# Designing a minibinder for a Flavobacterium NlpE domain protein

How can a binder grip a surface where glycines, which have no side chain, lie among tyrosine rings, amides and charges? That is the problem posed by the strands and loops at this site on an NlpE N-terminal domain-containing protein from Flavobacterium.

Target sequence: MIYKNFILGTLSSFFIFISAFQKQHSLVSYSNNSQEIAGVYVLTSCENSRFKIKIEKKKDEYFFLIFDKNKIISKGKLGKQNEDDTVYLAFGKIGGIYDTDKIQIQNYGNSMNEYVHFTQCGEKYLTFIKSE

Starting binder: MEDDLSVSVDKINGDLLIMIIYENNILYFKVYKDGDVLQITGNKEIMKEFKESLKEIFKKYGDKSEKTIAKVVADAFRKFLEKYGYLLPYIFQ

Every structure and binding outcome here is computed rather than measured. Each candidate is built from, and compared with, the best design so far. Residues belong to the binder unless marked as the target's.

## S6L/S8D/D10M

What happens to binding when the binder carries S6L/S8D/D10M?

Result: Predicted binding deteriorates, so the starting design stays. In its first strand, Ser6 hydrogen-bonds to target Asn110, Ser8 grazes the surface, and Asp10 bonds with target Lys124 and Tyr125. Leucine and methionine cannot make those polar links, a possible cause, but the candidate has no reliable bound structure.

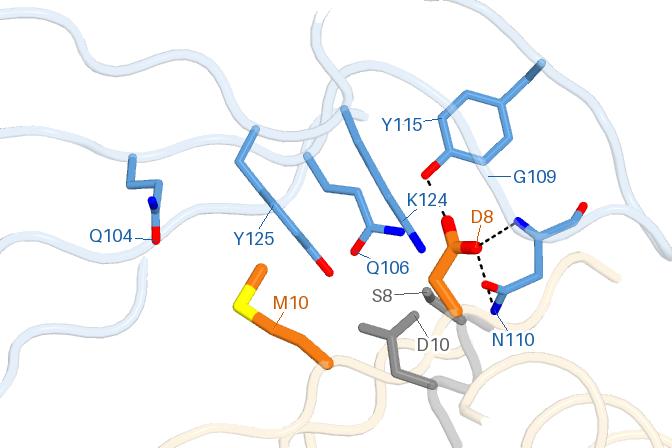
S8D and D10M near target Asn110, Lys124 and Tyr125, with old side chains gray, new ones orange and target residues blue. Only one of the repeated predictions is pictured each time, with dashes for its possible hydrogen bonds; the text goes by what most predictions agree on, which may be fewer bonds.

## M19N/E66H

True or false: M19N/E66H would boost affinity.

Result: False; predicted affinity goes down, and the edits are dropped. Met19, in the second strand, rests against target Gly95, while Glu66, in the second helix, has no stable contact. Short, polar asparagine may cover the glycine poorly, though the candidate's placement is uncertain.

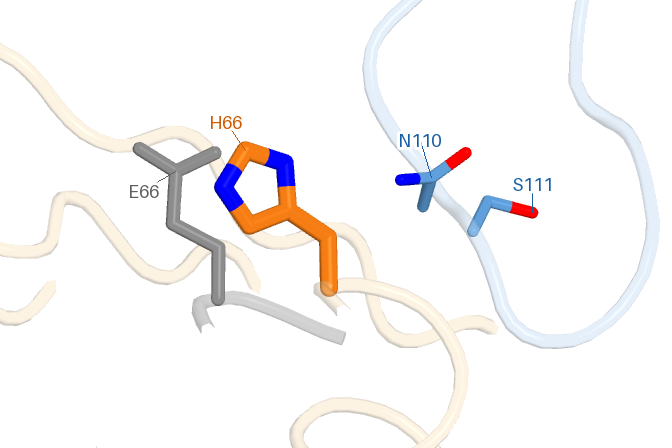
E66H with target Asn110 and Ser111.

## E2I/K71N/F92Y

Does E2I/K71N/F92Y reduce binding?

Result: No, modelled binding holds, and the starting design stays. Ile2 loses the contact Glu2 makes with target Met112, which helix residue Asn71 now brushes. Tyr92 only grazes target Gln81, losing a backbone hydrogen bond, while Asp3 gains one to target Lys93. These exchanges near the chain ends may cancel out.

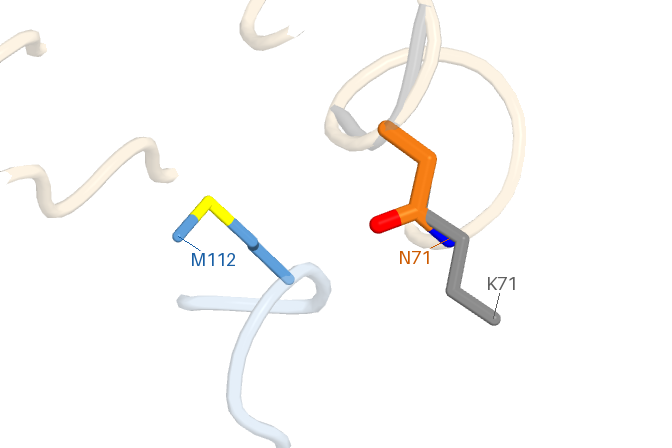
K71N near target Met112, with the old binder overlaid on the new pose.

## M19F/Y32F/K67Y

Does M19F/Y32F/K67Y impair binding?

Result: No, it greatly improves predicted binding, and all three edits carry forward. Phe19 keeps methionine's contact with target Gly95 and also reaches target Tyr88. In the second helix, Tyr67 gives up lysine's salt bridge to target Glu114 but lies against both target Asn113 and Glu114. Position 32 makes no lasting contact either way.

The binder shifts, gaining backbone hydrogen bonds from Asp3, Val7 and Val9 to target Lys93, Ser111 and Gln106, while Glu2 loses its packing and Phe92 its hydrogen bond. The broad new rings may seat the binder better, but no edit is tested alone.

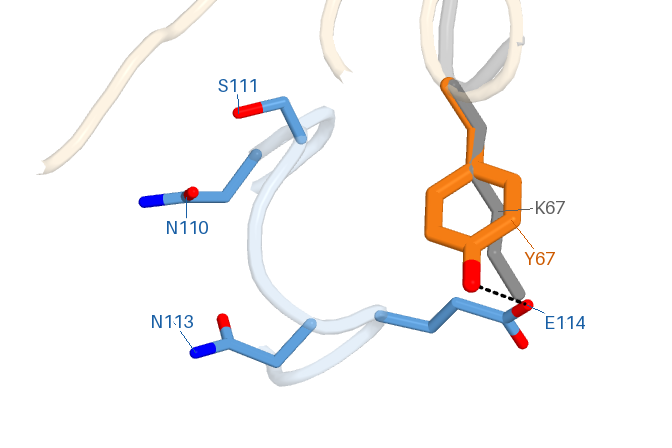
K67Y near target Asn113 and Glu114, with the old binder overlaid on the new pose.

## S8Q/I12K

Can you tell whether S8Q/I12K damages the interface?

Result: It is predicted to benefit binding, and both edits carry forward. Where Ser8 only grazes, Gln8 presses against target Gln106 and Asn110 and hydrogen-bonds to target His117. Position 12 brushes target Tyr125 before and after. Glutamine's reach plausibly suits this polar patch, although Lys12 may contribute.

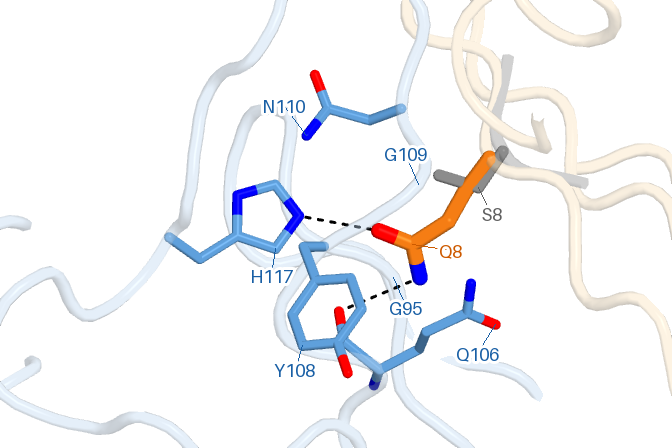
S8Q among target Gln106, Asn110 and His117.

## D10I/F19N/F92V

Would D10I/F19N/F92V be worth keeping?

Result: No, predicted binding declines sharply, with no dependable placement. Isoleucine cannot reproduce Asp10's salt bridge to target Lys124 or hydrogen bond to target Tyr125, and asparagine lacks the ring covering target Tyr88 and Gly95. Either loss could matter; Phe92 only skims target Gln81.

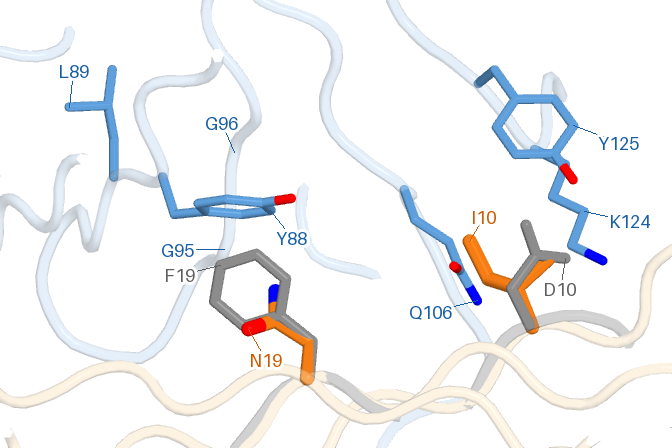
F19N and D10I near target Tyr88, Gly95 and Lys124, with the candidate overlaid on the earlier pose.

## T41I/T68I/V72I

What happens to binding with T41I/T68I/V72I?

Result: It is expected to stay level, so the edits are dropped. Loop residue Ile41 keeps threonine's contacts with target Gln81 and Tyr88 and, along with Ile40, reaches target Glu83, but Ile26 loses target Gln81. Helix positions 68 and 72 remain unengaged.

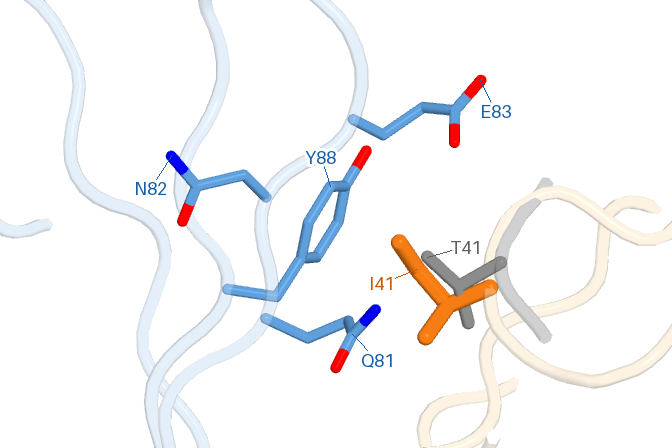
T41I near target Gln81, Glu83 and Tyr88.

## Q8D/F19K

True or false: Q8D/F19K would boost affinity.

Result: False; computed affinity falls steeply, and the candidate cannot be placed reliably. Aspartate shortens the side chain that reaches target His117, and lysine brings a charge where Phe19 covers target Tyr88 and Gly95. Burying either new charge may be costly.

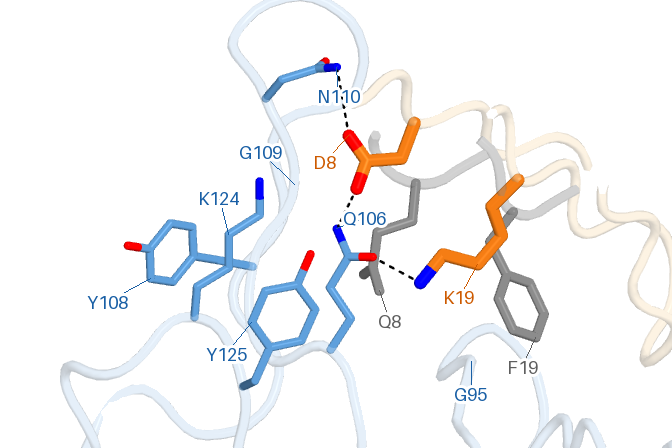
Q8D and F19K near target Gly95, Gln106 and Asn110.

## L17Y/T41I

Does L17Y/T41I reduce binding?

Result: No, predicted binding holds, and the best design so far stays. Strand position 17 has no stable contact either way, and Ile41 meets target Gln81 and Tyr88 as threonine does. Ile40 gains target Glu83 while Ile26 loses target Gln81, perhaps an even trade.

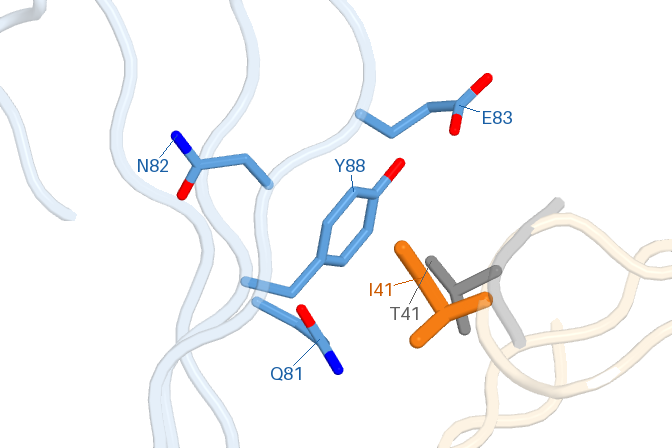
T41I beside target Gln81 and Tyr88.

## N24E/I26L

Does N24E/I26L impair binding?

Result: Yes, modelled binding is severely impaired. Loop residue Asn24 hydrogen-bonds to the backbone of target Lys77, whereas Glu24 only rests against that residue. In the third strand, Leu26 keeps target Gln81, Tyr88 and Leu89 but loses target Ala90. The amide, isoleucine's branching, or both may matter more than Phe19's new contact with target Gly96.

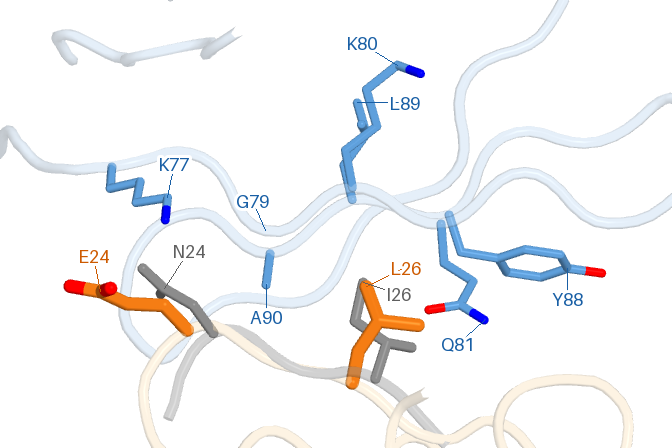
I26L and N24E near target Lys77, Tyr88 and Ala90.

## T41I/K59E/G62K

Can you tell whether T41I/K59E/G62K damages the interface?

Result: Binding is predicted to hold, and nothing is adopted. Ile41 adds target Glu83 as Ile26 loses target Gln81. Positions 59 and 62 make no lasting contact before or after, which may explain why their new charges are tolerated.

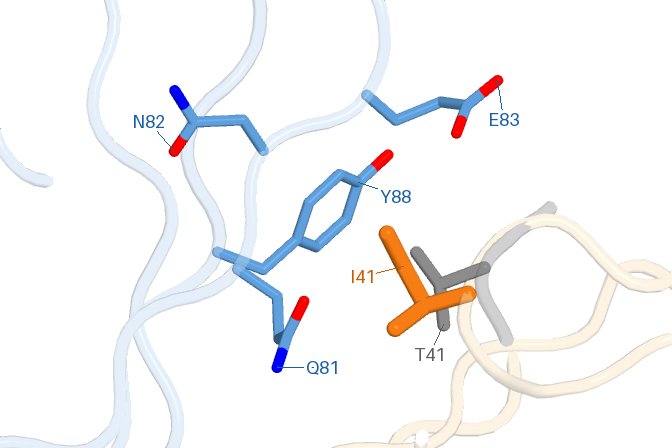
T41I with target Gln81, Glu83 and Tyr88.

## Y28A/E66D/Y67L

Would Y28A/E66D/Y67L be worth keeping?

Result: No, predicted binding declines greatly. Ala28 still touches target Tyr88, and Asp66 keeps the salt bridge that Glu66 now makes with target Lys124. Leu67 leaves target Asn113 and Glu114 for target Gly109. Despite new contacts with target Gly95 and Gly96, the first strand loses its hydrogen bonds to target His117 and Gly109. Removing the rings may unseat it.

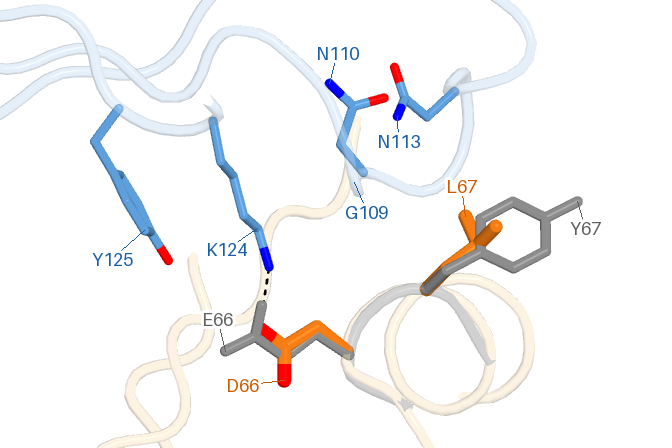
Y67L and E66D near target Gly109, Asn113 and Lys124, with the old binder overlaid on the new pose.

## Q8N/K12I/Y67K

What happens to binding with Q8N/K12I/Y67K?

Result: It is expected to deteriorate sharply. Asn8 still bonds to target His117 but loses target Gln106, and Ile12 grazes target Tyr125 as lysine does. Lys67 trades target Asn113 and Glu114 for target Tyr115, while Ile26 and Thr41 lose target Gln81. Both the shorter amide and the missing ring could loosen the fit.

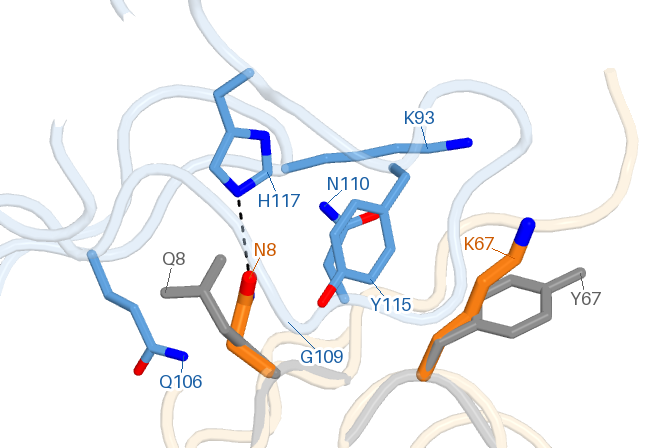
Q8N and Y67K near target Asn110, Tyr115 and His117, with the old binder overlaid on the new pose.

## Q8D/N24Q

True or false: Q8D/N24Q would boost affinity.

Result: False; predicted affinity goes down. Asp8 and Ser6 gain hydrogen bonds to target Asn110, but Gln8's packing and bond to target His117 disappear. Gln24 merely brushes target Lys77 and nearby residues, losing the backbone bond. Side-chain length may matter at both positions.

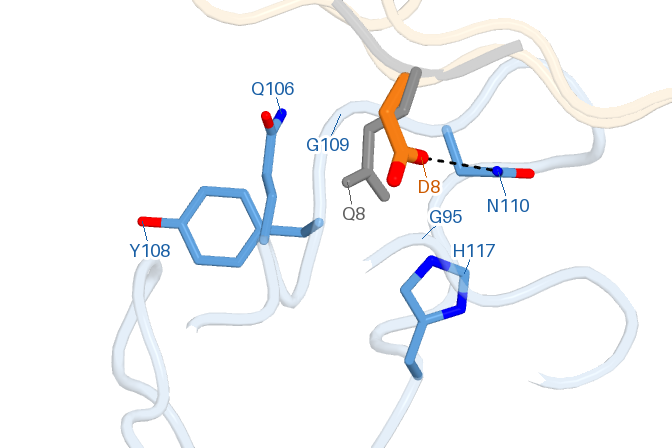
Q8D near target Gln106, Asn110 and His117.

## I21T/Y28I

Does I21T/Y28I reduce binding?

Result: Yes, it greatly reduces predicted binding, leaving no trustworthy bound structure. Strand residue Ile21 covers target Ala90, Lys93 and Ile94, and Tyr28 meets target Tyr88. Smaller replacements probably offer this patch too little nonpolar surface.

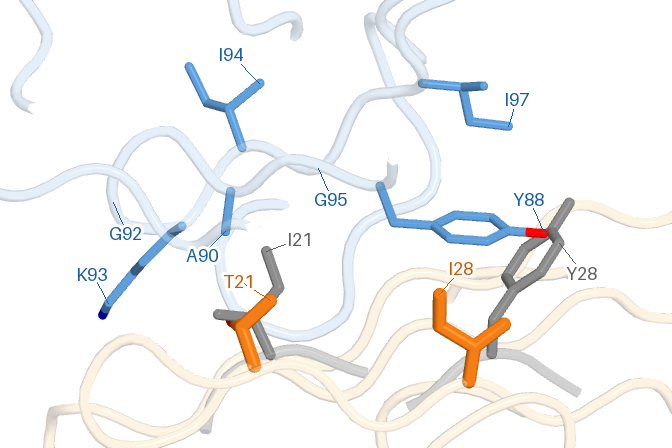
I21T and Y28I near target Tyr88, Ala90 and Ile94.

## K11R/E66D

Does K11R/E66D impair binding?

Result: Yes, computed binding is impaired. Arg11 loses only a faint first-strand contact with target Lys124, Asp66 retains the salt bridge there, and Gln8 gains a bond to the backbone of target Gly95. These contacts do not explain the decline.

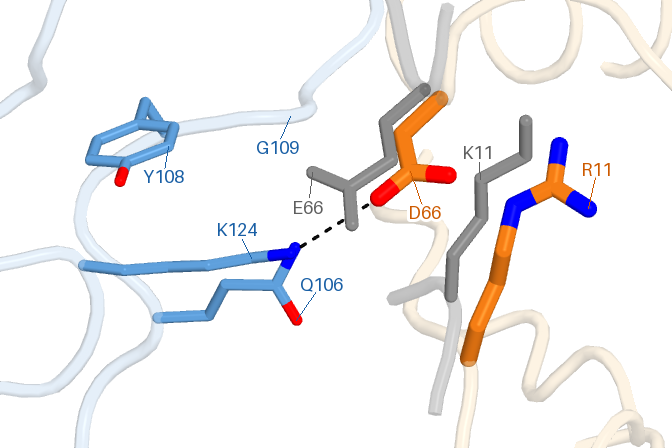
E66D and K11R near target Tyr108 and Lys124.

## What this target wants from a binder

The best design overall carries M19F/Y32F/K67Y and S8Q/I12K, and is predicted to bind far better than the start, with a confidently modelled interface.

Final binder: MEDDLSVQVDKKNGDLLIFIIYENNILYFKVFKDGDVLQITGNKEIMKEFKESLKEIFKKYGDKSEYTIAKVVADAFRKFLEKYGYLLPYIFQ

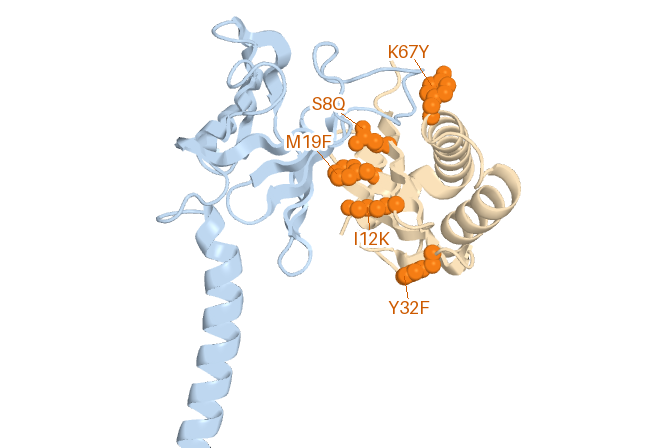
The final complex, with the target pale blue, the binder pale orange and side chains that differ from the start as orange spheres.

The predictions favor nonpolar cover for the target's strands around its Tyr88, Ala90 and Gly95: aromatic rings at binder positions 19 and 28, and isoleucines at 21 and 26. Against the target's loops, they favor backbone hydrogen bonds from Val7 and Val9, a long neutral amide at 8, Asp10 and Glu66 facing target Lys124, and a tyrosine at 67 against target Asn113 and Glu114. Asn24 adds a short amide that bonds to the backbone of target Lys77. Position 41 accepts threonine or isoleucine.

Because the edits come in groups, these individual preferences are inferences. The predictions argue against polar or charged residues at 19, shorter or acidic ones at 8, nonpolar ones at 10, longer ones at 24, and giving up the rings at 28 and 67.